Nanobody variants against a bacterial plasmid maintenance system killer protein

The target is the bacterial plasmid maintenance system killer protein: MIRTIKHTGLKRLFERDETKGLPADKIKRIKAILFALETATSPEQLNLFPGARVHPLKGDLKGYWSASVSGNWRIIFRYDEGDVYDVDLVDYH

The starting nanobody is: QLQLVESGGGLVQAGGSMRLSCAASRNIAGFAVGWHRQAPGKQRELVAKISRTSTKYADSVKGRFTISRDNTKNTVYLQMNSLKVEDTAVYYCAAVDFPSQDVYWGQGTQVTVSS

Folding the sequences together gives this model.
Amino acid sequence: MIRTIKHTGLKRLFERDETKGLPADKIKRIKAILFALETATSPEQLNLFPGARVHPLKGDLKGYWSASVSGNWRIIFRYDEGDVYDVDLVDYH
Amino acid sequence: QLQLVESGGGLVQAGGSMRLSCAASRNIAGFAVGWHRQAPGKQRELVAKISRTSTKYADSVKGRFTISRDNTKNTVYLQMNSLKVEDTAVYYCAAVDFPSQDVYWGQGTQVTVSS
Repeated sequence: MIRTIKHTGLKRLFERDETKGLPADKIKRIKAILFALETATSPEQLNLFPGARVHPLKGDLKGYWSASVSGNWRIIFRYDEGDVYDVDLVDYH
Repeated sequence: QLQLVESGGGLVQAGGSMRLSCAASRNIAGFAVGWHRQAPGKQRELVAKISRTSTKYADSVKGRFTISRDNTKNTVYLQMNSLKVEDTAVYYCAAVDFPSQDVYWGQGTQVTVSS
């Protein structure tokens, strides 16, 4: 289950279905990823989304996972025994 | 194009049991499926989830509720035991289809637990 969300736009979307601050053409995919973070039983299940390339992160983000939203945008999150923390939307430029 | 229809809700006394059903219009074995609930004035919350290999539960229902499925009937169940007044809510079945990225919700079924 999602316990904490860092990104204000994702939090707004998750809690109130408001899309401000998010890429308009990716709202459907972002909603599906957020639903799957709630209902999936492992991070790897998100790899069923086309092009998600779900993988664990290293270094300063050890303990985090990444799921691709688009070529530049990722949803990252920390996963612990079915719960999801610190959900964030980041841009890799 | 997936329809989800919940059934089995109603009125039950505290301490009682009830089984909810979520009938899907087609095979959902590859979907992520969950039961959610929404009590009056509260946000919708996940109650239980099921995948091919495991189940997980909200802390408030752990040990009392059991999620299961019958893939031959395209149906997901929620067995609710030792019901409490605070379990009163509309219960929703929801699923995500990973290839299409579509999220589907049922219409909900009311569960009312009286003391």

Every structure here, and every gain, loss or lack of change, is a computational estimate rather than a measurement.

The first candidate, G30S+S51W+Q101W, comes out far behind the starting nanobody in the prediction. Originally, binder G30 only grazes target L48, S51 hydrogen-bonds to target T41, and Q101 hydrogen-bonds to target R29 while resting against target F49. The mutant cannot be placed reliably on the target. Replacing two polar contact residues with bulky tryptophans is a plausible cause, but the three mutations cannot be judged separately.

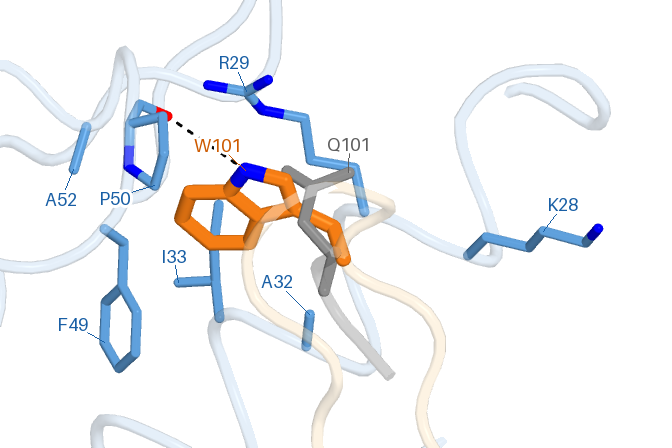
Q101W near target K28, R29 and F49, with the old side chain gray, the new one orange and target residues blue. The close-ups each come from a single predicted structure, whose polar contacts are dashed; the discussion ignores those that don't recur across predictions.

S51Y on its own leaves predicted affinity about the same. The tyrosine in CDR2 reaches target L48, but binder positions 51 and 54 both lose their hydrogen bonds to target T41. It looks like an even trade of polar contact for packing, and the starting design stays.

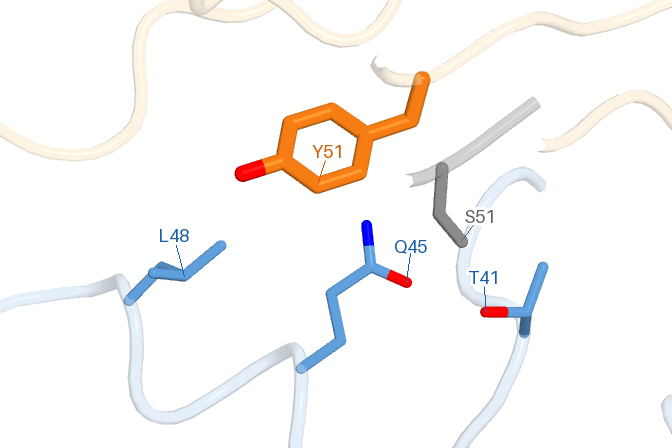
S51Y with target T41, Q45 and L48.

V96L is expected to enhance affinity greatly. Valine at this CDR3 position touches target F35 and F49; leucine keeps both and extends to A32 and A36 on the target helix. Binder V103 loses contact with target A32, and W105 with target F35, but filling this hydrophobic patch with a longer side chain apparently outweighs that. This becomes the best design so far.

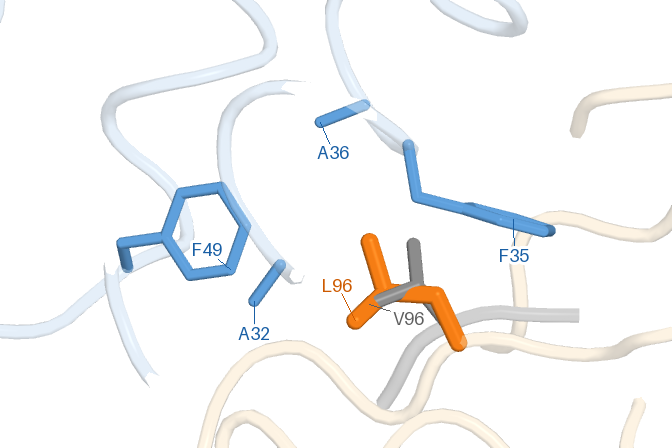
V96L with target A32, F35, A36 and F49.

Adding F98Y makes little difference to the prediction and is not kept. Like phenylalanine, tyrosine at this CDR3 position lies against target L48 and F49, and it also touches target A36. The shared aromatic ring seems to do the work, with the hydroxyl merely tolerated.

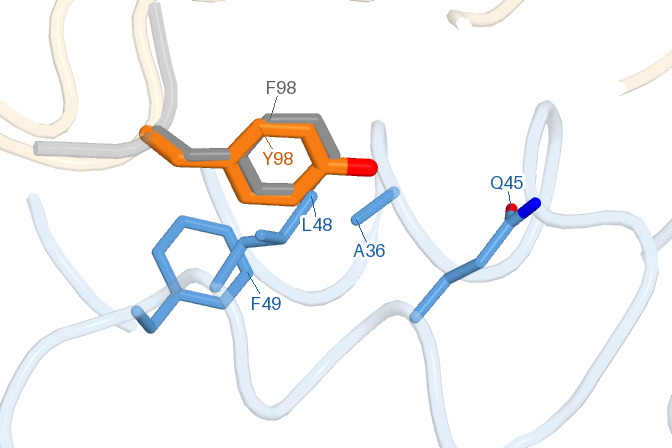
F98Y with target A36, Q45, L48 and F49.

Y57F+A58S+D102E comes out level with the V96L design in the prediction, so none of the three is retained. In CDR2, position 57 loses a marginal contact with target M1, while serine at 58 touches that methionine as alanine does. In CDR3, glutamate preserves the salt bridge from position 102 to target K28. These conservative mutations leave the chemistry much as it is.

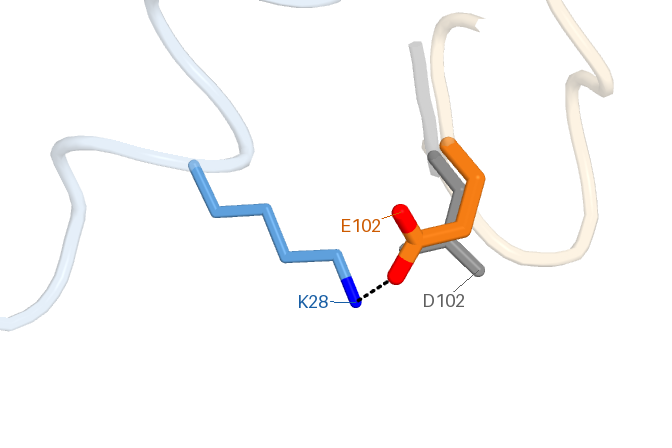
D102E beside target K28.

With T53S+L96Y+F98D, the modelled interface deteriorates sharply, and no dependable binding geometry emerges. Binder T53 only skims target T41, whereas L96 and F98 cover the hydrophobic surface around target F35, L48 and F49. A bulky tyrosine and a charged aspartate on that surface are the likelier culprits, though neither is isolated here.

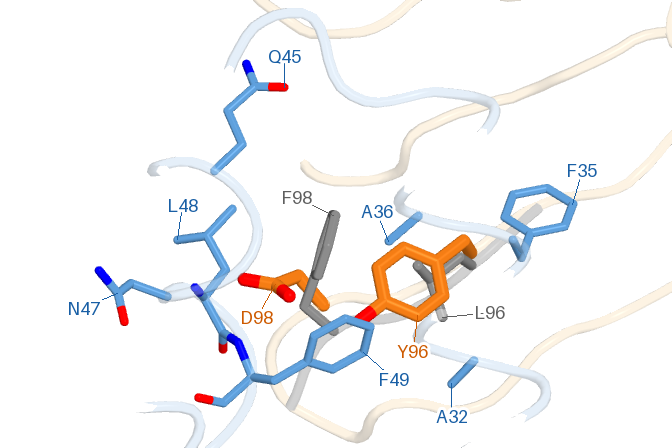
L96Y and F98D, laid onto the earlier design's pose, near target F35, A36, L48 and F49.

D102S has essentially no effect on predicted affinity. Serine gives up the salt bridge and hardly reaches target K28, while binder L46 and S51 pick up packing with target T39 and T41, respectively. Either the ion pair is worth little, as is common where water competes for the charges, or the new contacts offset it. D102 stays.

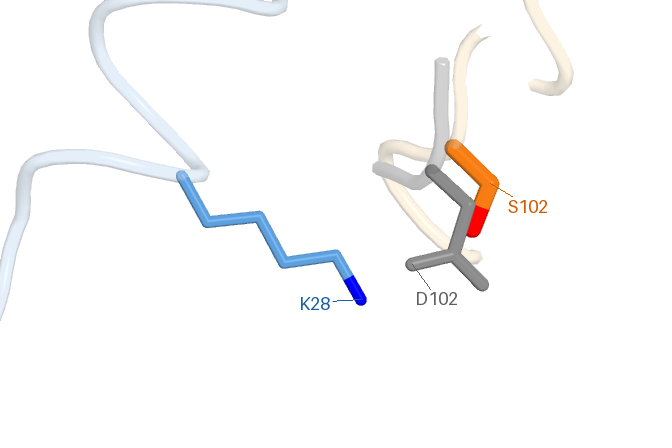
D102S beside target K28.

F98L is expected to reduce affinity severely. Without the phenylalanine that lies on target L48 and F49, the nanobody has no reliable placement. Leucine is hydrophobic too, so this position probably needs the reach and flat face of a ring, which fits the tolerance for tyrosine.

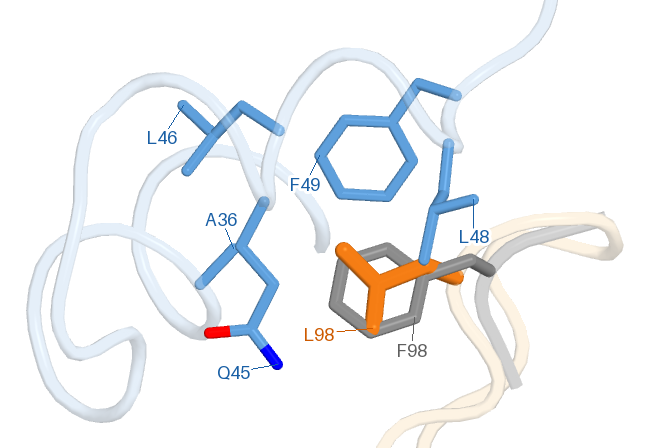
F98L with target A36, Q45, L48 and F49.

F98V also falls far behind in the prediction, again without a well-defined complex. Valine is shorter still and branches next to the backbone, so it presumably cannot span target L48 and F49 as an aromatic side chain does.

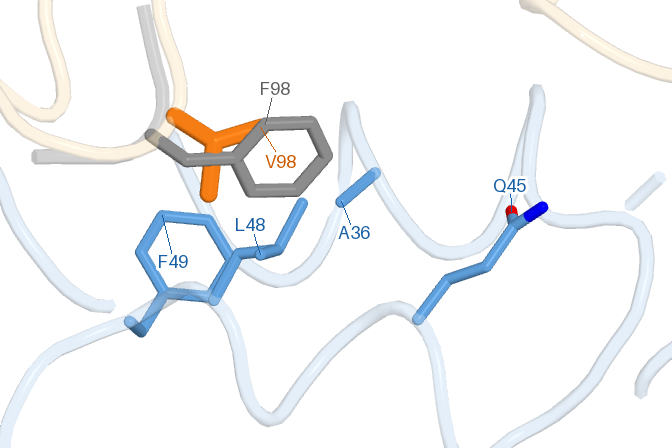
F98V with target A36, Q45, L48 and F49.

With S54E, the modelled interface is about as good as before. Serine at this CDR2 position touches target T41, and glutamate adds a hydrogen bond to it. Nearby, binder S51 gains a hydrogen bond to target Q45, while K49 loses packing against target E38. Extra hydrogen bonds need not bring a net gain, since polar groups must shed water to form them. Serine is retained.

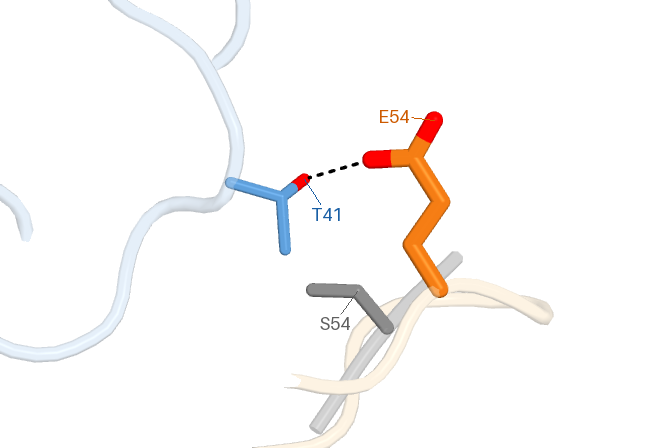
S54E beside target T41.

Q101V comes out far behind the best design so far in the prediction. Glutamine here in CDR3 both hydrogen-bonds to target R29 and lies along target R29 and F49. The valine mutant cannot be positioned with confidence, perhaps because its short, nonpolar side chain supplies neither the bond nor the reach.

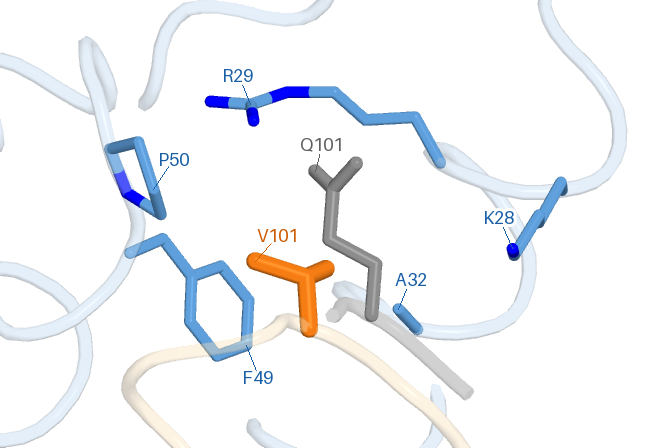
Q101V with target K28, R29 and F49.

L96R+F98L+V103L is expected to reduce affinity greatly, and it yields no trustworthy complex. All three original residues sit on the hydrophobic patch around target F35 and F49. Arginine would bring a charge into that patch, but F98L alone already causes a large predicted loss, so little can be concluded about the other two mutations.

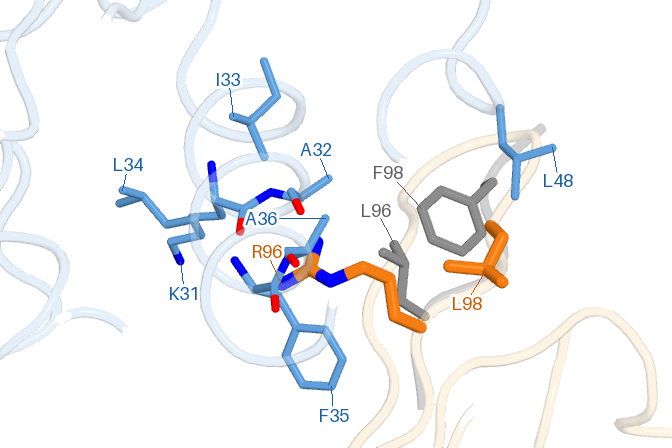
L96R and F98L, laid onto the earlier design's pose, near target A32, F35, A36 and L48.

For A94V+L96F+S100D, the modelled interface deteriorates badly, leaving no settled arrangement to inspect. Beforehand, binder A94 and L96 both touch target F35, and S100 makes a backbone hydrogen bond to target K28. Enlarging two neighbouring side chains may overcrowd the target helix, although the aspartate could also be responsible.

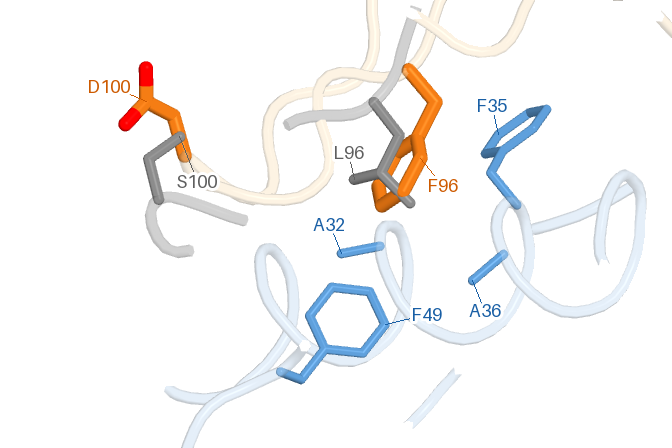
L96F and S100D, with target A32, F35, A36 and F49 drawn.

V103I comes out ahead in the prediction. Isoleucine keeps valine's branched shape and its contact with target F35, and the extra carbon reaches target K31. Lysine has a long hydrocarbon stem, so the gain plausibly comes from extending the nonpolar packing of CDR3 along the helix. The best design so far now carries V96L+V103I.

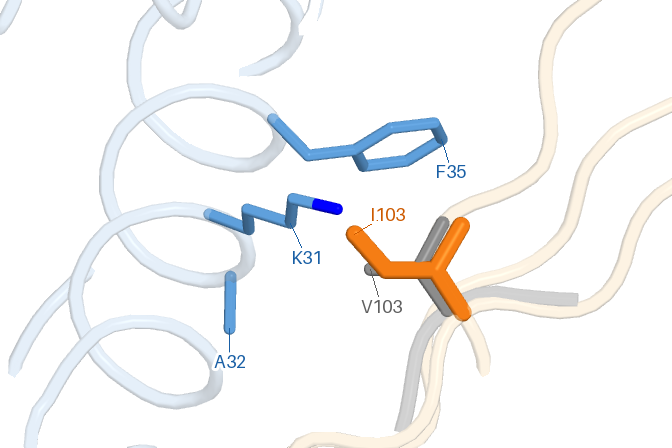
V103I with target K31, A32 and F35.

With A32I+K49Y+K56H added, the modelled interface improves. Binder A32, in CDR1, only brushes target F35 and T39, whereas isoleucine rests on target A40. At binder position 49, tyrosine gives up lysine's hydrogen bond to the backbone of target E38 and lies against target F35 and T39. Position 56 exchanges contact with target G82 and a salt bridge to target D83 for packing on target T39 and T41. Better coverage of the end of the helix may explain the gain, but no single mutation can take the credit. All three are carried forward.

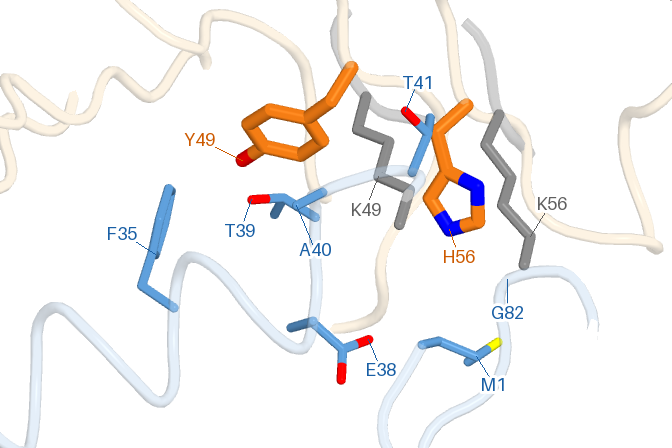
K49Y and K56H with target F35, E38, T39, T41 and G82.

On this new background, S51D is expected to reduce affinity sharply. The serine hydrogen-bonds to target Q45, and the aspartate mutant finds no convincing placement. Since the much larger tyrosine is tolerated here, albeit in the starting design, charge is a likelier problem than size.

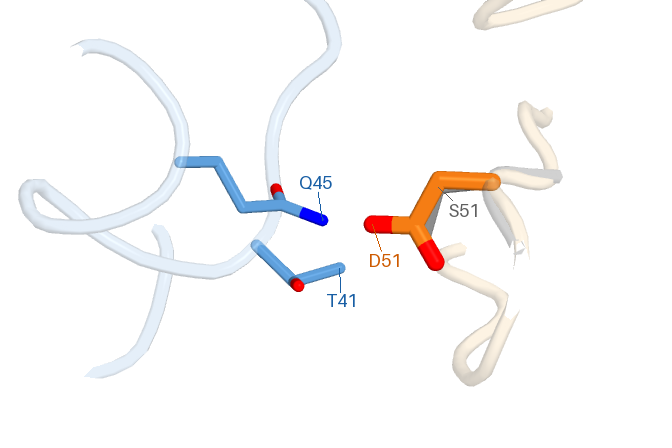
S51D, laid onto the earlier design's pose, with target T41 and Q45.

Y49K+S54R+Q101I falls far behind in the prediction. The restored lysine forms a salt bridge with target E38, but arginine at 54 loses the hydrogen bond to target T41, and isoleucine at 101 loses the one to target R29 while still touching target R29 and F49. Binder L46 and H56 also lose some packing. The result echoes Q101V, though the blame cannot be assigned to position 101 alone.

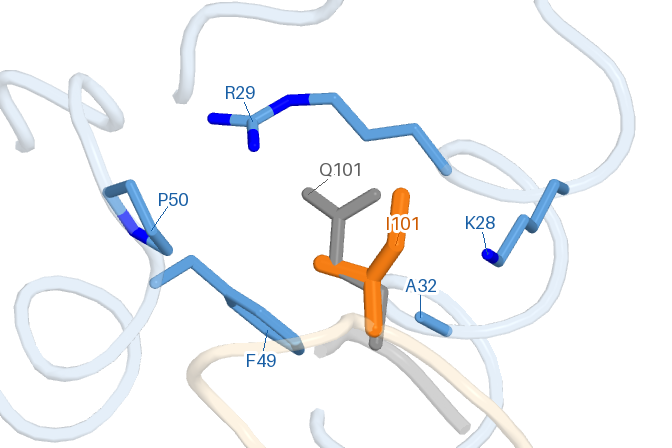
Q101I with target K28, R29 and F49.

S100K makes the modelled interface deteriorate markedly. The backbone hydrogen bond to target K28 disappears, as do the more distant hydrogen bonds from binder S51 and S54 to target Q45 and T41. Placing a positive charge near target K28 and R29 may repel the loop and shift the whole nanobody.

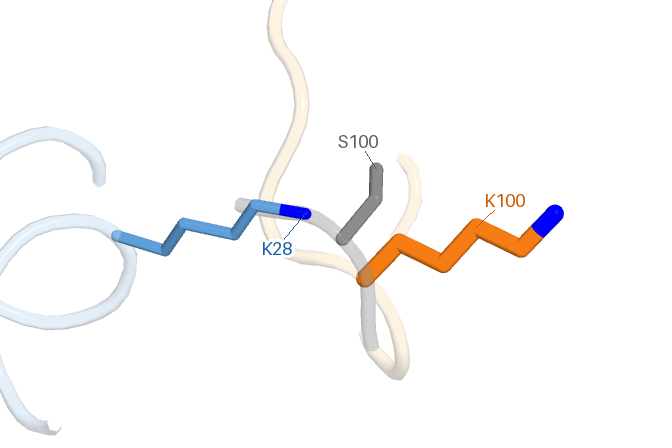
S100K beside target K28, with the old binder laid onto the new pose.

S54Q leaves predicted affinity essentially unchanged and is not adopted. Glutamine touches and hydrogen-bonds to target T41 just as serine does in this background. Together with S54E, this suggests that position 54 accepts polar side chains of different lengths.

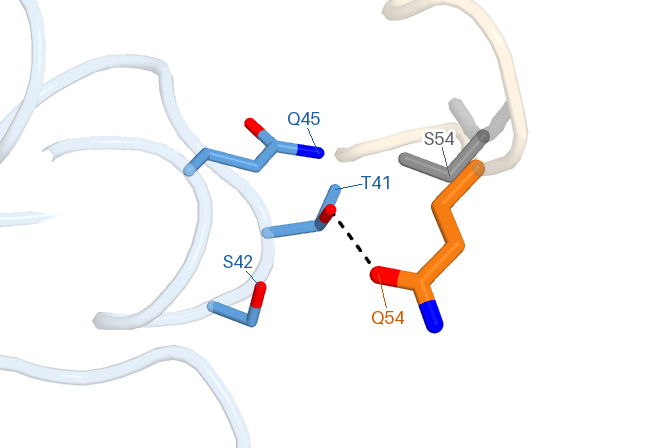
S54Q with target T41, S42 and Q45.

The best design overall carries A32I+K49Y+K56H+V96L+V103I and comes out far ahead of the start in the prediction, with a confidently modelled interface. Its sequence is: QLQLVESGGGLVQAGGSMRLSCAASRNIAGFIVGWHRQAPGKQRELVAYISRTSTHYADSVKGRFTISRDNTKNTVYLQMNSLKVEDTAVYYCAALDFPSQDIYWGQGTQVTVSS

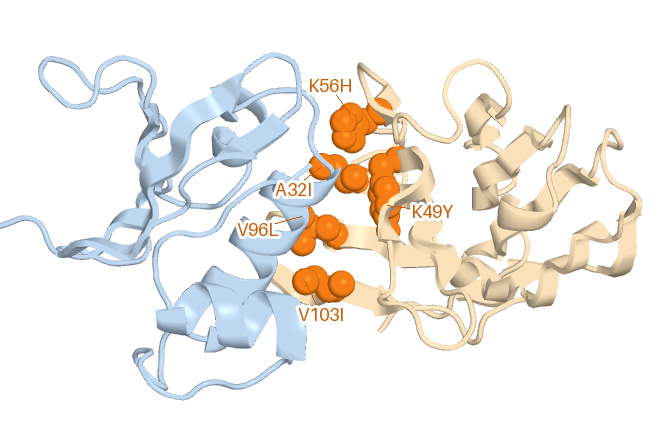
The final complex, with the target pale blue, the binder pale orange and side chains that differ from the start as orange spheres.

Against this target, the predictions favor a CDR3 that closely fits the hydrophobic surface formed by target A32, F35, A36, L48 and F49. That means leucine at binder position 96, an aromatic ring at 98 and isoleucine at 103, with A94 and W105 also lying against target F35. Beside this core, they favor glutamine at 101 to hydrogen-bond with target R29, and serine at 100, where a backbone hydrogen bond reaches target K28. Binder I32, Y49 and H56 are favored as a set, covering target F35 and T39 through T41. Position 54 accepts serine, glutamate or glutamine, and the salt bridge from 102 appears dispensable.

The predictions argue against leucine or valine at binder position 98, a branched nonpolar residue at 101, lysine at 100 and aspartate at 51. Aromatic or charged residues at 96 also look risky, although they appear only alongside other mutations.